Single-residue replacements in a minibinder against a glutathione S-transferase family protein

The target was a glutathione S-transferase family protein from Alphaproteobacteria.

Target sequence: MKLCGHSVSPYCERVIIALDIKGALDQVEIDGVPGGFKSEQHFGYHPMGKIPFLIKDDGTSITEGQVIAEYLDRVLDGPDLTPHDFEAATQARLIARVLDLYYAEALKPYGRVAFGGEATEEELERAKTEDIPKAFDYLEKYLGGGKRAVGDDWTLADTALISHLYWYGALRVRFGLDDFSRWPKLDAYWNNVKDTDIVTRSFDRVKTSYDKFFGGNG

Starting binder sequence (68 residues): PKFTPEEREEIVEEIADFLEERGSSDESAEKWAHKLYSATVEQNKENVENLTVDDLVELAKELYDDLF

A model of the two together, with the target as the first chain:
């Protein structure tokens, strides 16, 4: 199987984190887009011409980073990242959707500026004071309050959190965004996970990937 | 490398103009145009030999629009 994408994308990095937790990094090849980005081959694998996508051994593809992670969690050996308890599994899926639908949208004005684009002072102020805090309020409601996102073991909610929160950390330092002190469960969560080997390796992968794509002067 | 130094300068200048139209300062646009050039070449490394100057400029704009 081949995962097409790179660690700069939090949607790709969450799948790589899942593989890392399972001890399965050597079972899935991580590579670029066949035929090049936005090629006819790319659209053959991903109808929207995006990343990530997984090419299975039969040549068919799966899209959506969270769906890919769920698929690989089921078909690969190692620690289960889907809780056996149905209510806990539902909670983990809900946390990942909050991140992708509400948090990611809220952060977009800062993302644009971070990559050479523009946002108005009004857009940035609204994102900082209203939209991001509202997304964190939503996340705070459904975080489990334990050692991990749901309970005390790694789940696919943690893979989504770790990949997204790399970029929040970078943007927070650059633009003076709020720390997590207003959200006690989120704050405790991050303090529990930020120094783990899993998070440290993930952050090193993202930094290496960023330098590869944006650090070259070629 | 596929592109001559002159071709790379042309590509970077067109990307920088695109970023300036989006509100970037001259200095920021110059810096990020080089970064977008590098990222676009890397993303298309298996196909870059088939790309024109105009192709690479358009792919860099699409990459920019697809970021975060």
């Amino acid at each position: 199987m081949k995962l097409c994408g790179h660690s700069v994308s939090p949607y790709c990095e969450r799948v790589i984190i899942a593989l890392d937790i399972k001890g399965a990094l050597d079972q899935v090849e991580i590579d670029g887009v066949p035929g090049g980005f936005k090629s006819e081959q790319h659209f053959g694998y991903h109808p929207m011409g995006k990343i990530p996508f997984l090419i299975k051994d039969d040549g068919t593809s799966i899209t959506e980073g969270q769906v890919i992670a769920e698929y690989l969690d089921r078909v690969l050996d190692g620690p289960d990242l889907t809780p056996h308890d149905f209510e806990a599994a539902t909670q983990a899926r809900l946390i990942a959707r909050v991140l992708d639908l509400y948090y990611a949208e809220a952060l977009k004005p800062y993302g644009r500026v971070a990559f050479g684009g523009e946002a108005t002072e009004e857009e940035l102020e609204r994102a900082k004071t209203e939209d991001i805090p509202k997304a964190f309020d939503y996340l705070e409601k459904y975080l489990g309050g334990g050692k991990r996102a749901v309970g005390d073991d790694w789940t696919l909610a943690d893979t989504a959190l770790i990949s997204h929160l790399y970029w929040y950390g970078a943007l927070r330092v650059r633009f003076g965004l709020d720390d997590f002190s207003r959200w006690p469960k989120l704050d405790a969560y991050w303090n529990n996970v930020k120094d783990t080997d899993i998070v440290t390796r993930s952050f090193d992968r993202v930094k290496t990937s960023y330098d590869k794509f944006f650090g070259g002067n070629g | 490398p596929k592109f001559t130094p002159e071709e790379r300068e042309e590509i970077v200048e067109e990307i920088a103009d695109f970023l300036e139209e989006r509100g970037s300062s001259d200095e920021s646009a110059e810096k990020w145009a080089h970064k977008l050039y590098s990222a676009t070449v890397e993303q298309n490394k298996e196909n870059v030999e088939n790309l024109t100057v105009d192709d690479l400029v358009e792919l860099a704009k699409e990459l920019y629009d697809d970021l975060f």

All structures and binding outcomes below are computational predictions, and none was tested experimentally.

1. K45Q in the binder was predicted to give a poorer design than the parent sequence. The binder's loop residue K45 had lain near the like-charged K212 of the target. Glutamine might have been expected to relieve that repulsion, but the complex could no longer be modelled with confidence, and the contacts did not explain why. K45 was retained.

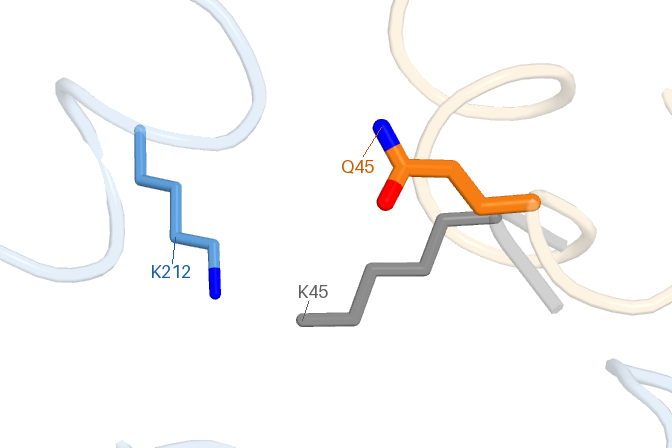
K45Q near target K212, with the old side chain in gray, the new one in orange and target residues in blue. Only one of the repeated predictions is pictured each time, with dashes for its possible hydrogen bonds; the text goes by what most predictions agree on, which may be fewer bonds.

2. R22Y made predicted binding weaker. R22, in the binder's first helix, had only grazed target E118, and no reliable placement emerged for the tyrosine variant. Losing a positive charge near that glutamate may have mattered, although so faint a contact was thin evidence. The replacement was dropped.

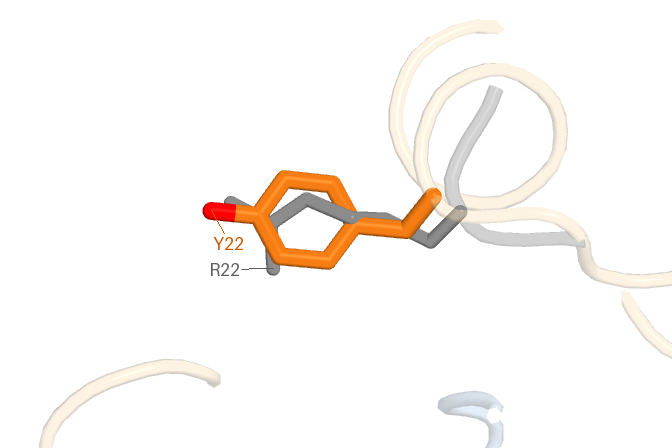
R22Y, with no target residue close enough to be drawn.

3. S38H stabilized the modelled complex with the target. In the binder's second helix, S38 had hydrogen-bonded to the backbone of target F213 and G216 and rested against G216. Histidine bonded instead to the backbone of K212 and F213 and lay against G215. The longer polar side chain may have better reached the exposed backbone at the end of this target helix. This design became the parent sequence.

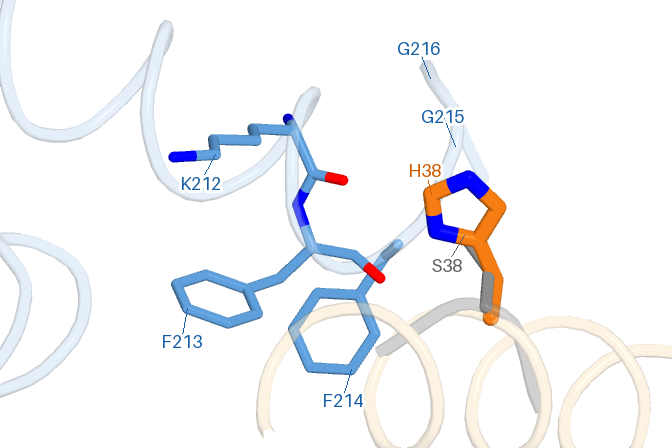
S38H beside target K212, F213, F214, G215 and G216.

4. E42D appeared to compromise predicted binding severely. E42, in the second helix, had formed a salt bridge with target K212 and pressed against K212 and F213. Aspartate kept the charge but was one methylene shorter, and the resulting complex was too uncertain to interpret. The position probably required glutamate's reach as well as its charge, and E42 was kept.

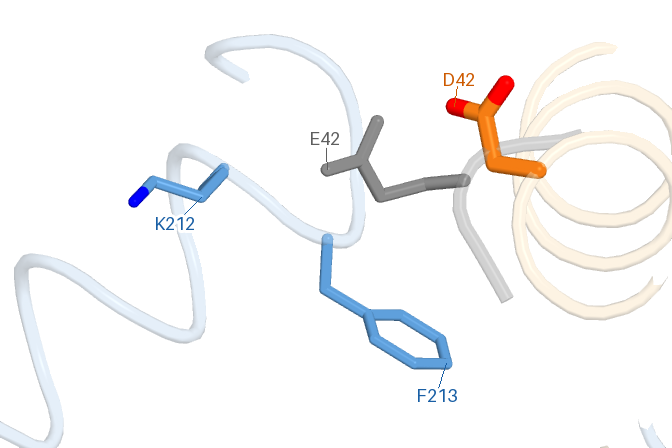
E42D beside target K212 and F213.

5. L59V presumably made the binder inferior to the parent sequence in predicted binding. L59, in the third helix, had leaned on target K38, whereas the valine design had no dependable binding arrangement. Valine is shorter and less suited to helices, so either lost reach or a less stable helix could have been responsible. It was not adopted.

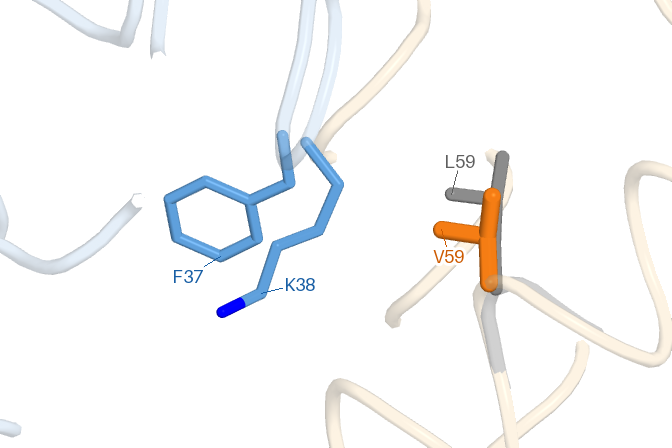
L59V beside target F37 and K38.

6. D66S was computed to be strongly unfavorable for binding. D66, in the third helix, had formed a salt bridge with K38 in a target loop. Serine could not supply that charge pairing, and the binder was no longer confidently positioned, suggesting that the bridge helped anchor this helix. D66 was retained.

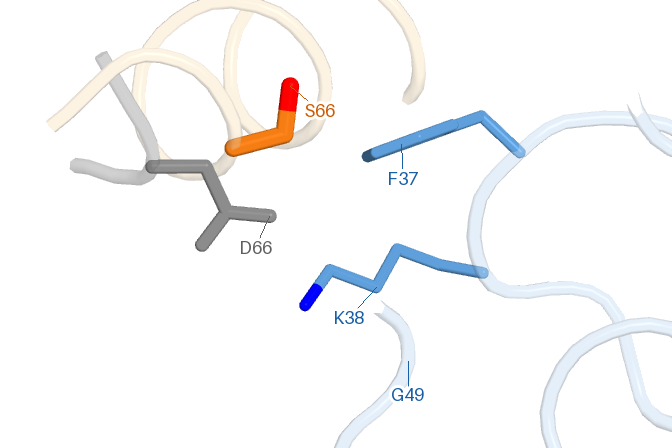
D66S beside target F37, K38 and G49.

7. L67E in the binder likely gave poorer predicted binding than the parent sequence. L67, late in the third helix, had sat against target F115. Glutamate lost that contact and only brushed target H6 and I51. A charged group was presumably a poor substitute for leucine beside an aromatic ring, and the replacement was discarded.

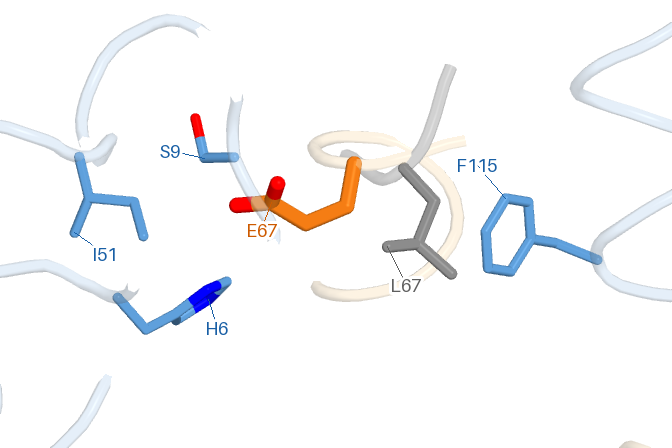
L67E among target H6, S9, I51 and F115.

8. F68Q made predicted binding much stronger. The binder's terminal F68 had contacted target G111, R112 and F115, with a backbone hydrogen bond to K108; glutamine kept only the R112 contact. Elsewhere, binder S24 exchanged its hydrogen bond to the target G116 backbone for one to E118, binder L67 gained contact with target F214, and binder H38 left target G215. The local losses did not explain the gain, but removing the bulky ring may have let the binder settle more favorably. F68Q joined S38H in the parent sequence.

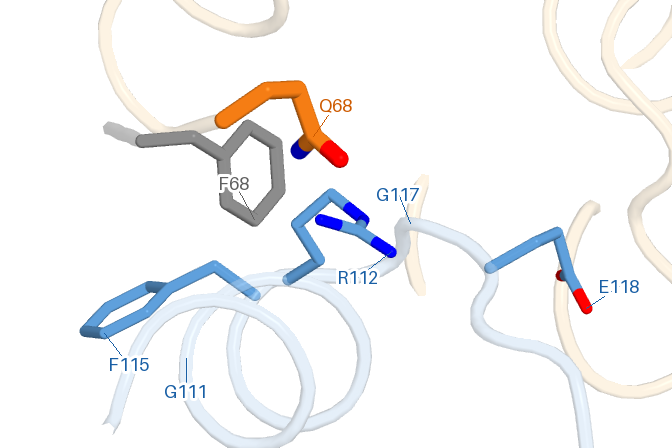
F68Q beside target G111, R112, F115, G117 and E118.

9. K35E greatly destabilized the modelled complex. K35, in the second helix, had made only glancing contact with target Y210, F213 and F214. Glutamate lay more firmly against F214, but binder Q43 lost contact with target F213, and binder L59 and L63 both lost target F37. The charge reversal may have shifted the binder at the expense of these other contacts. K35 was kept.

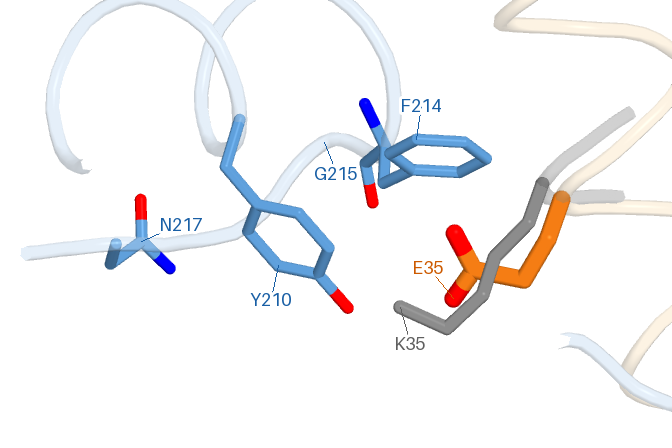
K35E beside target Y210, F214, G215 and N217.

10. L63A appeared to compromise binding in the predictions. L63, in the third helix, had rested on target F37, while alanine made no persistent target contact. Binder D66 gained contact with F37, but binder L59 lost target F37 and K38, and binder Q43 lost target F213. Leucine's bulk probably supported the packing around F37, and it was retained.

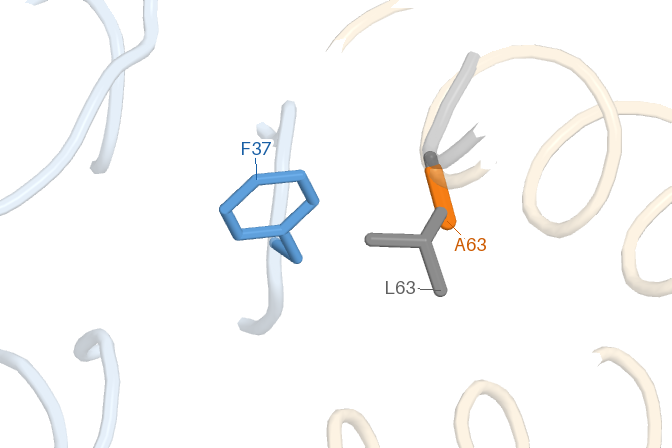
L63A beside target F37.

11. L19V was predicted to leave the binder inferior to the parent sequence. At this first-helix position, both residues merely skimmed target G116. Binder S24 and Y64 gained hydrogen bonds to the G116 backbone, and Y64 also lay against it, but binder L59 and L63 lost target F37. The effect was presumably indirect, with the new bonds failing to offset the lost hydrophobic contacts. L19 was kept.

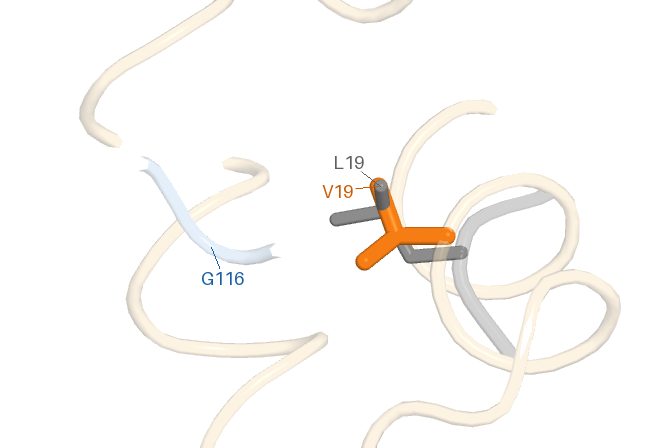
L19V near target G116.

12. S25Y was computed to be unfavorable for binding. The binder's loop residue S25 had made no lasting target contact. Tyrosine reached target V113 and L124 and formed a backbone-to-backbone hydrogen bond with G117, but the neighboring binder S24 lost its bond to target E118. Accommodating the ring may have displaced the loop at a cost greater than the added contacts repaid. The replacement was dropped.

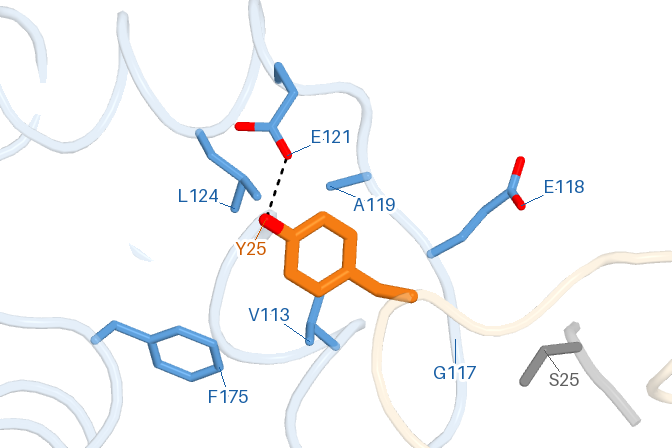
S25Y, with the old binder laid onto the new pose, among target V113, G117, E118, A119, E121, L124 and F175.

13. Q43M in the binder gave a design likely better than the parent sequence in predicted binding. Like glutamine, methionine at this second-helix position contacted target F37 and F213, and binder H38 additionally came to rest against F213. A flexible, nonpolar side chain probably suited the two aromatic rings better than a polar amide did. Q43M was carried forward with S38H/F68Q.

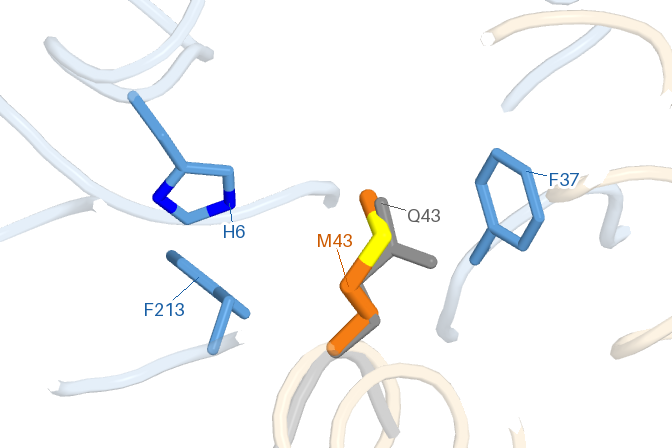
Q43M beside target H6, F37 and F213.

14. E62D made predicted binding essentially no different. In the third helix, both glutamate and aspartate lay against target K38. Unlike E42, this residue had formed no salt bridge, which may explain why shortening was tolerated. The parent sequence kept E62.

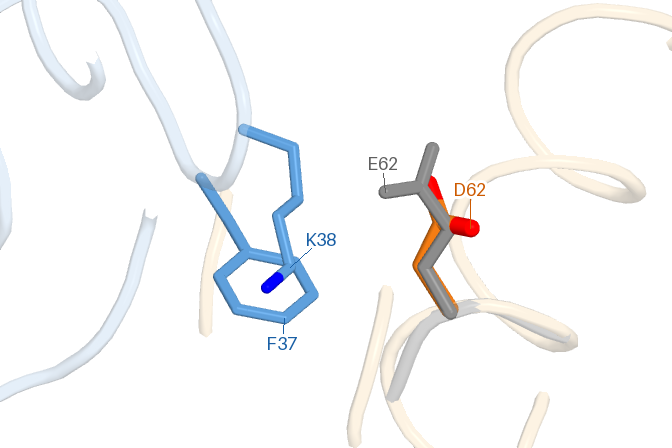
E62D beside target F37 and K38.

15. S28T left the stability of the modelled complex about unchanged. S28, in the second helix, had lacked a consistent target contact. Threonine touched target G116, and binder S24 regained its hydrogen bond to the G116 backbone, but these additions brought no evident benefit. The parent sequence kept S28.

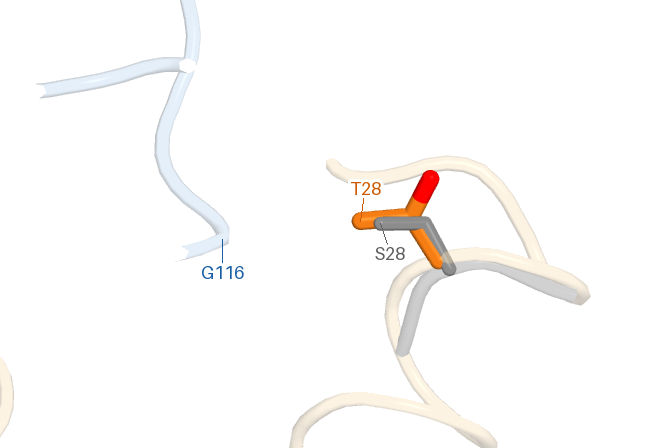
S28T beside target G116.

The best design overall was S38H/Q43M/F68Q. Its interface was predicted with confidence, and its computed binding was far better than that of the starting binder.

Final binder sequence: PKFTPEEREEIVEEIADFLEERGSSDESAEKWAHKLYHATVEMNKENVENLTVDDLVELAKELYDDLQ

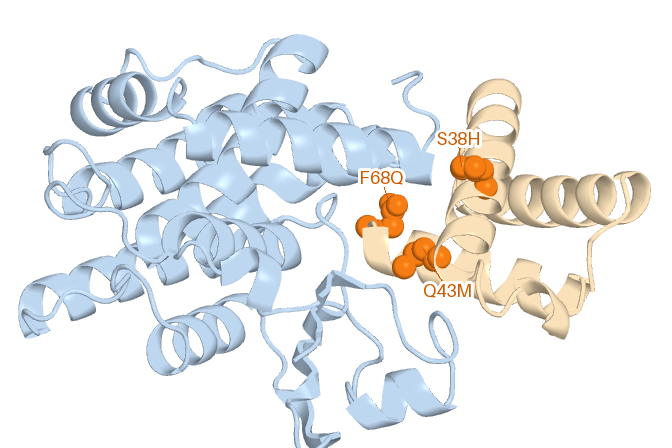
The whole final complex, with the target in pale blue, the binder in pale orange and side chains that differ from the start as orange spheres.

Taken together, the predictions favored nonpolar side chains against the target's exposed phenylalanines: binder M43 against F37 and F213, L59 and L63 against F37, and L67 against F115 and F214. Binder W32 also covered target A114, F115, G116 and F214, and binder A39 met F213 and F214, although neither position was varied. Around these contacts, the models favored acidic residues paired with target lysines, namely a full-length glutamate at binder position 42 for K212 and aspartate at 66 for K38 and K50. Histidine was preferred to serine at binder position 38, where it bonded to the target backbone, and glutamine was strongly preferred to phenylalanine at 68, beside target R112. Binder positions 28 and 62 tolerated conservative replacements.

The predictions disfavored shortening binder L19, E42, L59 or L63, removing the charge of D66, placing glutamate at 35 or 67, and introducing tyrosine at 22 or 25 or glutamine at 45. Additional contacts were not enough in themselves: designs that gained them while losing the leucine packing on target F37, or the bond from binder S24 to target E118, were predicted to bind less well.